User: The site on the sulfur carrier protein ThiS mixes greasy side chains with charged ones, spread over strands, loops and a short helix. How does a nanobody cover the former without stranding the latter away from water?

The target sequence is MTLNGVEKEVPGKISLLELLQQEGFQTERIAVEKNGEIIPKAAYEATWISETDKLEVVSFVGGG

The starting nanobody is QVKLEESGGGLVQAGGSLRLSCAASGRTFDIELVGWFRQTPGKERELVAAIFMEDGSTHYADSVKGRFTISRDNAKSTVYLQMNSLKPEDTAVYYCAAVLEGDPRAYWGPGTQVTVSS

Modelled complex:
């Protein structure tokens, strides 16, 4: 799978919520796109990530 | 529930500008995030710009930074995408999408075509 253009291996089954937490994202202030579809925060735990998935995760943090 | 409707698309010459509007109706107070996406045939939708409604912070795809500006008018429940210095590669159907607090569904508009001619 890719995360923000970087290839990553997923060890077995992992939810989107688990992946975001492992990568250190603040889940209250991000937007997640999986394979061209926006995934709402309320769906993170129920969304499973596979080796073929393409994720784009953006954070809304201050600073320019 | 929220209903989104895009407007402002059309045909424009390279170097020109367009402003897209995303008008929201329904439970608009619950909107947490609005994003603009674009899609060309045969490709996945890509995020172009997004605005976080809590504090107005924004994000832009690298391909549009410095050329596109996302903004909002809270009084009208409308989010805008100002597109300047348009290039032929910006040609796509542009969609707005909203994510509501506590809702596992994303809400999408029907899309508006933007065509940039050389």
């Amino acid at each position: 799978m890719t995360l923000n253009g970087v290839e990553k291996e997923v060890p077995g089954k992992i939810s989107l919520l688990e992946l975001l937490q492992q990568e250190g994202f603040q889940t209250e202030r991000i937007a997640v796109e999986k394979n061209g579809e926006i995934i709402p925060k309320a769906a993170y735990e129920a969304t499973w990530i596979s080796e073929t998935d393409k994720l784009e995760v953006v954070s809304f943090v201050g600073g320019g | 529930q929220v209903k989104l409707e895009e407007s402002g698309g059309g045909l424009v010459q390279a170097g020109g500008s367009l402003r897209l509007s995303c008008a929201a109706s329904g439970r608009t107070f619950d909107i947490e995030l609005v994003g603009w996406f674009r899609q060309t045939p045969g490709k996945e939708r890509e995020l172009v710009a997004a605005i976080f409604m809590e504090d107005g912070s924004t994000h832009y795809a690298d391909s549009v930074k410095g050329r596109f500006t996302i903004s909002r008018d809270n009084a009208k429940s409308t989010v805008y995408l100002q597109m300047n210095s348009l290039k032929p590669e910006d040609t796509a159907v542009y969609y707005c999408a909203a994510v509501l607090e506590g809702d596992p569904r994303a809400y999408w508009g029907p899309g508006t075509q933007v065509t940039v001619s050389s």

Advisor: It needs nonpolar surfaces that fit and polar partners in the right places. Every structure and binding outcome here is a model's prediction, and none is measured. Numbering runs sequentially along each chain, with no antibody scheme.

Initially, the binder's L33, A50, F52, S57 and H59 gather around target F60, while its D55 pairs with target R29. The binder's CDR3 loop and framework cover a second patch, around target I38 and P40. Each round's mutations go into the incumbent, the best design so far.

User: Say we put V99G and R105S into the binder. Gain, loss, or no real change?

Advisor: A large predicted loss. In CDR3, V99 rests against target I38 and P40, while R105 only grazes P40. The variant has no reliable docked position. Glycine removes a nonpolar side chain and loosens the backbone, a plausible cause, though the two mutations aren't separated.

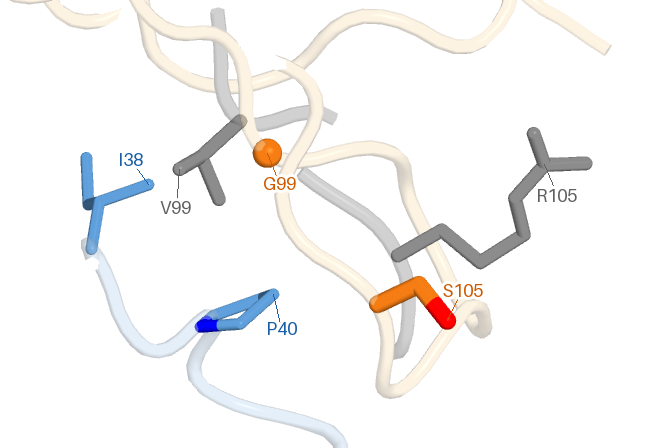
V99G and R105S near target I38 and P40, with old side chains gray, new ones orange and target residues blue. Throughout, dashed lines are the polar contacts of just the one model drawn; a bond that most other predictions lack is treated as absent in the text.

User: Is binding stronger or weaker with F52R and G102I?

Advisor: Weaker, by prediction, with no dependable pose. F52 in CDR2 lies against target R29 and F60, so arginine would bring like charges together. G102 in CDR3 just brushes target A42, and isoleucine might strain that loop. Either could be responsible.

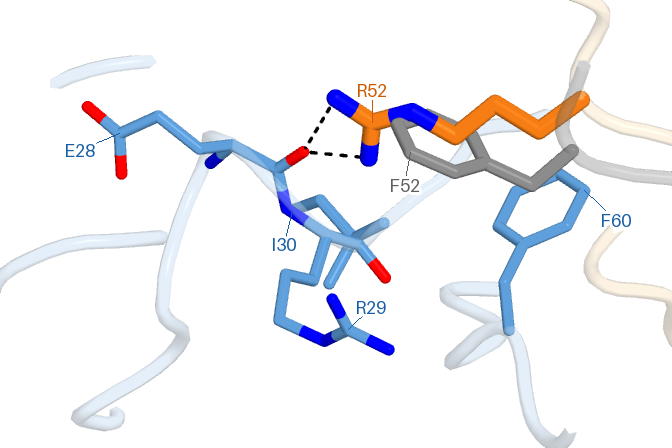
F52R beside target E28, R29, I30 and F60.

User: Can D55Y with R105P be regarded as beneficial?

Advisor: No, it is predicted to be severely detrimental, and the binding geometry becomes uncertain. Tyrosine cannot replace the salt bridge from D55 in CDR2 to target R29. Proline also restricts the CDR3 backbone, so the missing charge may not be the whole explanation.

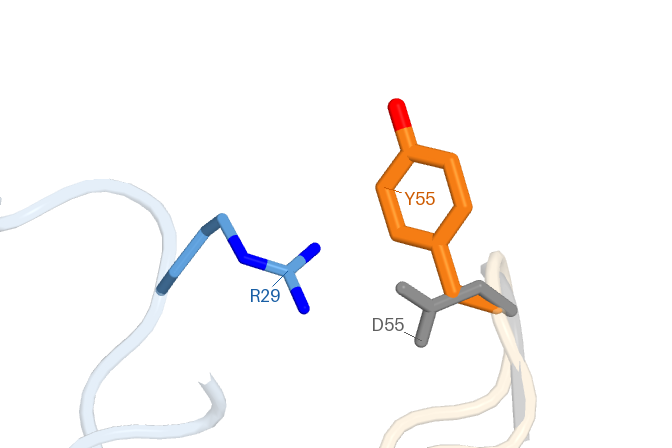
D55Y near target R29, overlaid on the incumbent's pose.

User: Is R105D alone worse than the incumbent?

Advisor: No, their predicted binding is comparable, so the starting design stays. Aspartate skims target P40 just as arginine does. Tolerating a charge reversal suggests that this side chain has no important electrostatic partner.

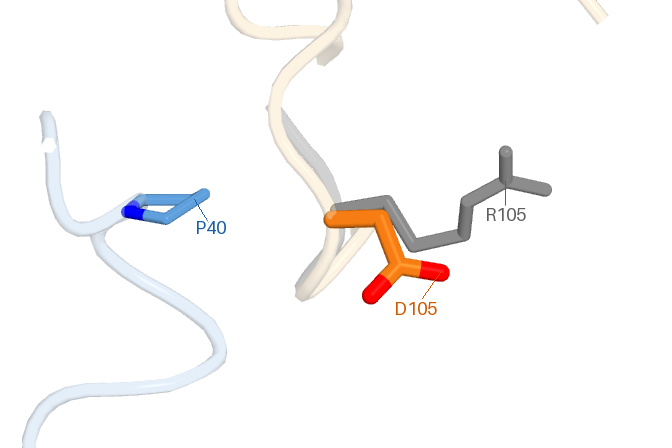
R105D next to target P40.

User: Does T28L make a better or a worse binder?

Advisor: Neither; it is modelled as comparable and isn't kept. This CDR1 position makes no consistent target contact as threonine or leucine, so the added nonpolar surface apparently has nothing to cover.

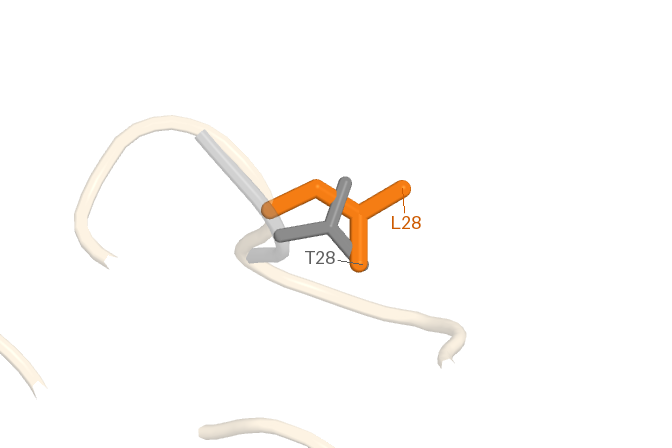
T28L, with no target residue close enough to draw.

User: Are F52L and V99G together expected to enhance or reduce affinity?

Advisor: They are expected to reduce it, and no convincing pose emerges. The binder gives up an aromatic ring against target R29 and F60, along with the valine against target I38 and P40. Thinning both patches at once may leave too little to anchor it.

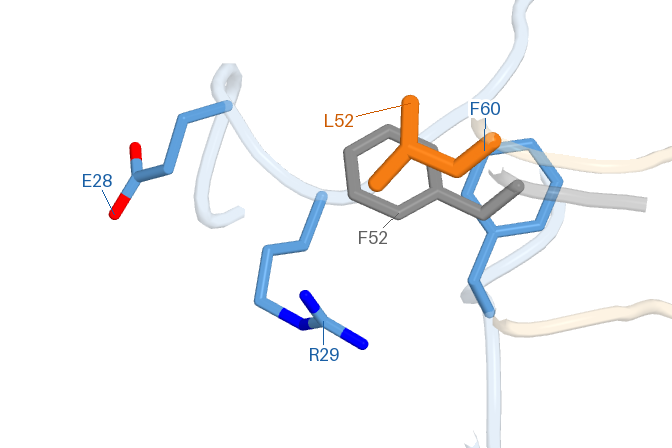
F52L beside target E28, R29 and F60.

User: Say we introduce L33F. Gain, loss, or no real change?

Advisor: A predicted gain, and this becomes the incumbent. Leucine in CDR1 touches target A31 and F60; phenylalanine keeps both and reaches I38 too. The larger ring probably fills space between the two nonpolar patches, helped by alanine's small side chain. Elsewhere, binder S57 picks up target V61, and binder A106 picks up target I38.

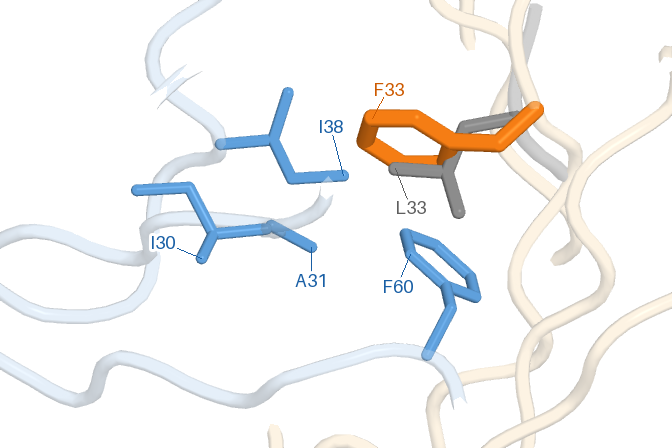
L33F among target I30, A31, I38 and F60.

User: Stronger or weaker with S57V and T58F?

Advisor: Neither; the prediction is about equal, so they aren't adopted. In CDR2, valine keeps serine's contacts with target F60 and V61 and adds G62. Phenylalanine retains the backbone hydrogen bond to target V61 and leans on V61 and G62. Binder A106 loses target I38, however, which may offset the additions.

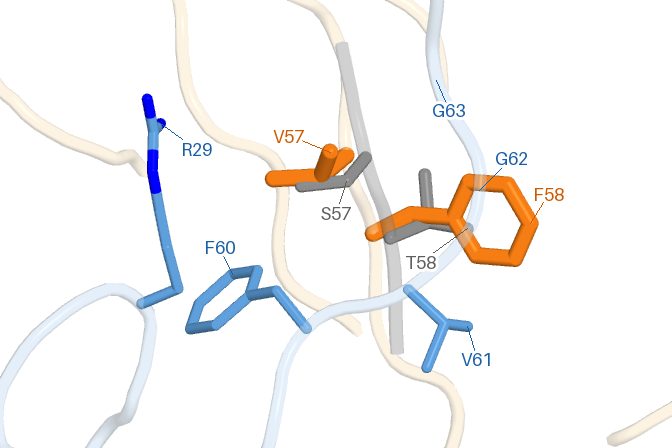
S57V and T58F near target R29, F60, V61, G62 and G63.

User: Can A50D with F52Y be considered beneficial?

Advisor: No, the pair is computed to be highly detrimental, leaving no trustworthy pose. Both CDR2 residues sit against target F60 in the incumbent. Burying aspartate beside that ring would cost it its surrounding water, though tyrosine's added hydroxyl could also interfere.

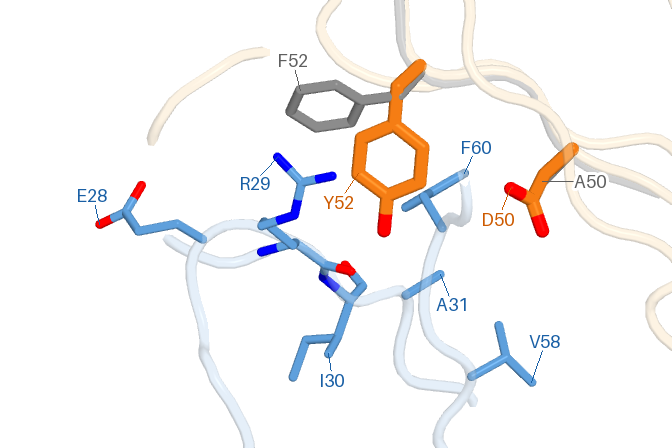
A50D and F52Y overlaid on the incumbent's pose, near target R29, A31, V58 and F60.

User: Does R105W bind worse than the incumbent?

Advisor: No, they are predicted to be comparable, and arginine stays. Even tryptophan makes only glancing contact with target P40, so extra bulk here seems to find no surface to settle on.

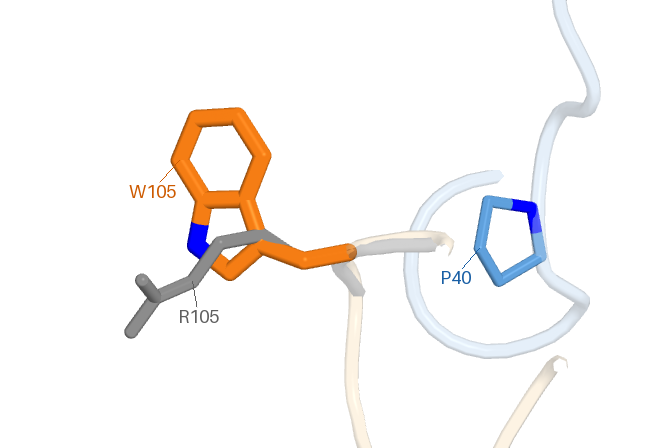
R105W beside target P40.

User: Better or worse with R105K?

Advisor: Neither, according to the model, so the incumbent stands. Lysine preserves the positive charge and the marginal contact with target P40. With aspartate and tryptophan also tolerated, this side chain looks peripheral.

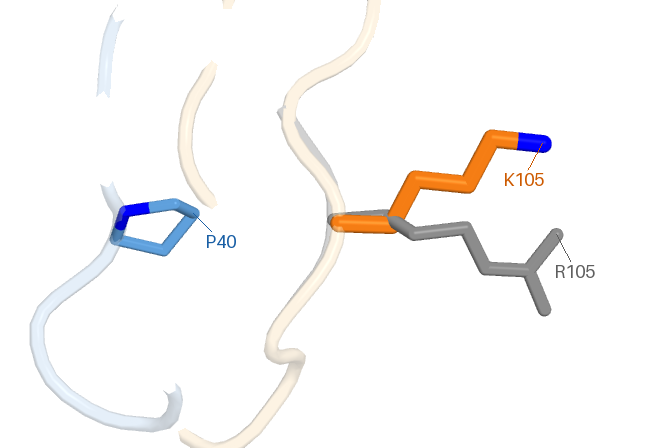
R105K alongside target P40.

User: Is I51W expected to be affinity-enhancing or affinity-reducing?

Advisor: It is expected to be sharply reducing, with no settled binding mode. I51 in CDR2 hardly meets target F60, so its contacts don't explain this. That position usually faces a nanobody's core, where tryptophan might displace its neighbours A50 and F52.

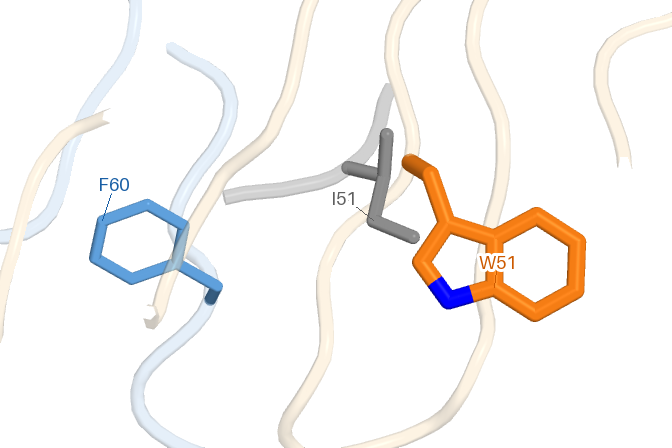
I51W near target F60.

User: Suppose we combine F33N and V99G. Gain, loss, or no real change?

Advisor: A large loss is predicted, and the model cannot place the binder confidently. Small, polar asparagine replaces the ring spanning target A31, I38 and F60, while glycine strips cover from I38 and P40. Both plausibly hurt, but their shares are unknown.

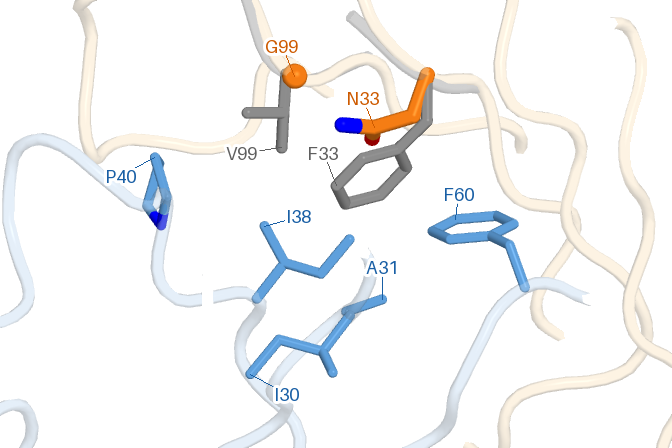
F33N and V99G overlaid on the incumbent's pose, near target A31, I38, P40 and F60.

User: Stronger or weaker for V99P with P104L?

Advisor: About equal in predicted binding, so the pair isn't kept. Proline preserves valine's contacts with target I38 and P40, and leucine takes over against target A42 and A43 in the helix. Meanwhile, binder F33, E44 and R45 lose their respective links to target I38, N35 and E37. One mutation could be masking the other's effect.

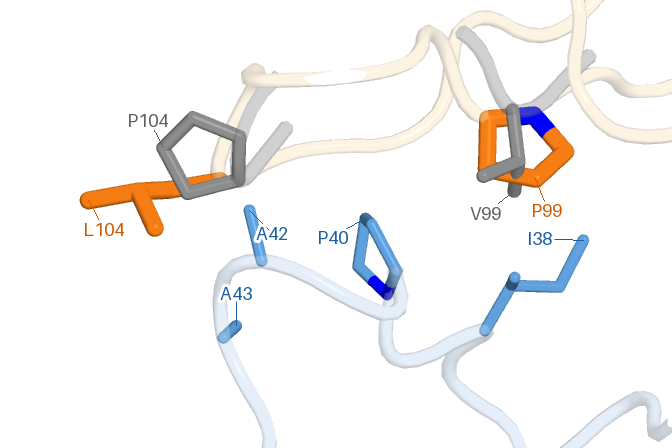
V99P and P104L by target I38, P40, A42 and A43.

User: Is F52L with V99L beneficial?

Advisor: No, it is predicted to be very detrimental, with no credible pose. The original residues contact target F60 and the target's I38 and P40, respectively. Both replacements remain nonpolar, so shape is the likely issue, though it is unclear at which position.

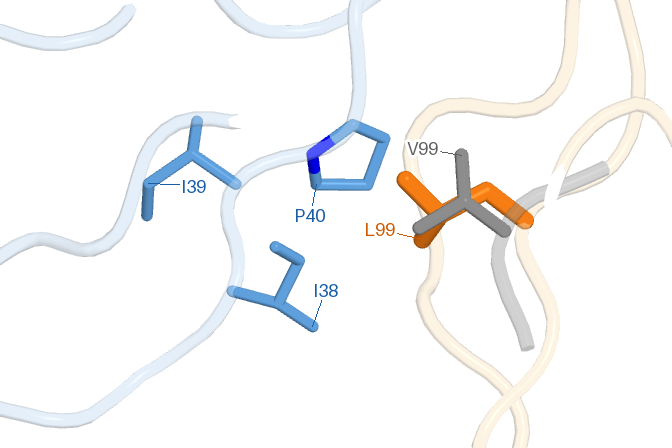
V99L near target I38, I39 and P40.

User: Is F52M with S57Y worse than the incumbent?

Advisor: No, it is predicted to be better, and it becomes the incumbent. At this stage F52 contacts only target F60, whereas methionine also reaches R29. Tyrosine keeps serine's contacts with target F60 and V61 and adds R29 and G62. Binder R45 also gains a hydrogen bond to the backbone of target G36. A flexible chain and a broad ring may together cradle the target's arginine, but neither earns separate credit.

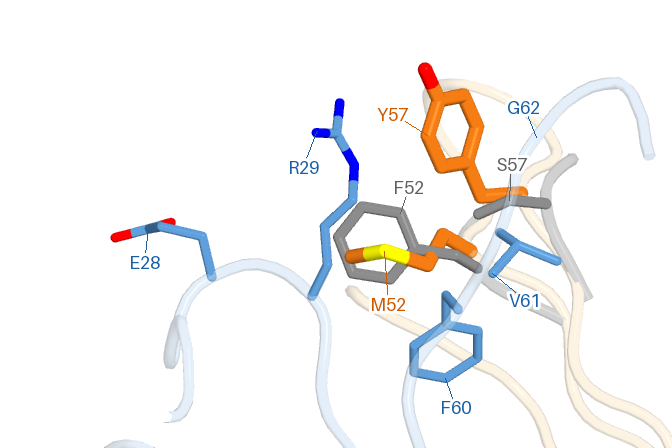
F52M and S57Y among target E28, R29, F60, V61 and G62.

User: Do Y57N and A106S give a better or a worse binder?

Advisor: A much worse one, as modelled. Asparagine still touches target F60, V61 and G62 but lets go of R29, as does binder M52. Serine in CDR3 keeps alanine's contact with target I38 while bringing a hydroxyl to a greasy surface. Both the uncovered arginine and that mismatch could contribute.

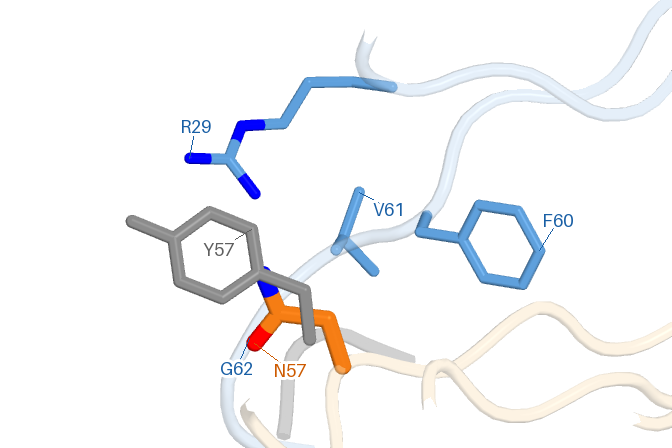
Y57N beside target R29, F60, V61 and G62.

User: Are I31L and P104L expected to enhance or reduce affinity?

Advisor: They are expected to enhance it, and both are kept. Position 31 in CDR1 has no steady target contact before or after. L104 covers target A42 and A43 as proline does, and binder H59 gains a hydrogen bond to the backbone of target S59. The loops may settle slightly differently, but the contacts don't show which mutation matters.

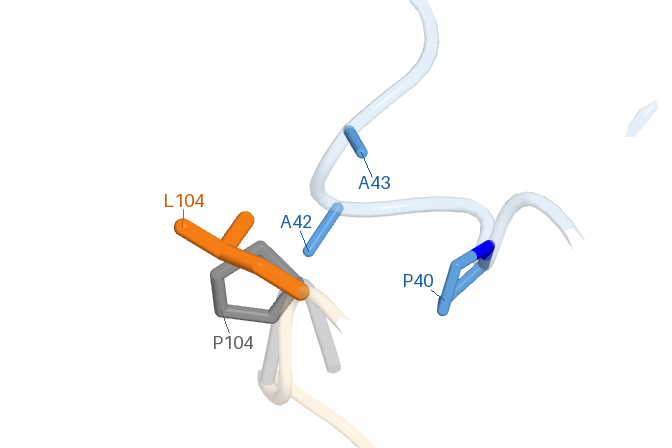
P104L near target P40, A42 and A43.

User: Which design comes out best overall?

Advisor: The one carrying I31L, L33F, F52M, S57Y and P104L. It is predicted to bind far better than the start, with a confidently modelled interface.

Its sequence is QVKLEESGGGLVQAGGSLRLSCAASGRTFDLEFVGWFRQTPGKERELVAAIMMEDGYTHYADSVKGRFTISRDNAKSTVYLQMNSLKPEDTAVYYCAAVLEGDLRAYWGPGTQVTVSS

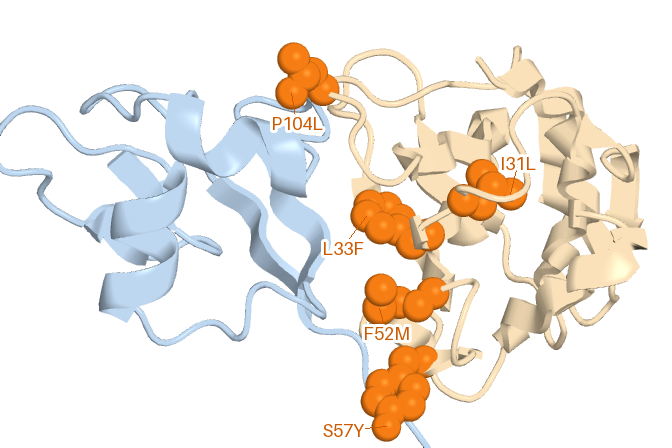
The final complex, with the target pale blue, the binder pale orange and side chains that differ from the start as orange spheres.

User: What does this target want from a binder?

Advisor: The predictions favor a close nonpolar fit around target F60, supplied by an aromatic F33, a small A50, and M52 paired with Y57. Those last two also flank target R29, which forms a salt bridge with binder D55. Alongside, binder T58 and H59 hydrogen-bond to the target backbone, and binder L47 covers target V58.

On the second patch, they favor binder F37, A106 and W108 against target I38, a compact nonpolar residue such as V99 against target P40, and L104 over the target's helix alanines. At the rim, binder E44 pairs with target K54, and binder R45 bonds to the target backbone at G36.

The clearest thing to avoid is tryptophan at binder position 51. Glycine at 99, leucine at 52, loss of D55, and charged or small polar replacements on the nonpolar patches also accompany predicted losses, though only in paired mutations. The substitutions tried alone at binder positions 28 and 105 make little predicted difference.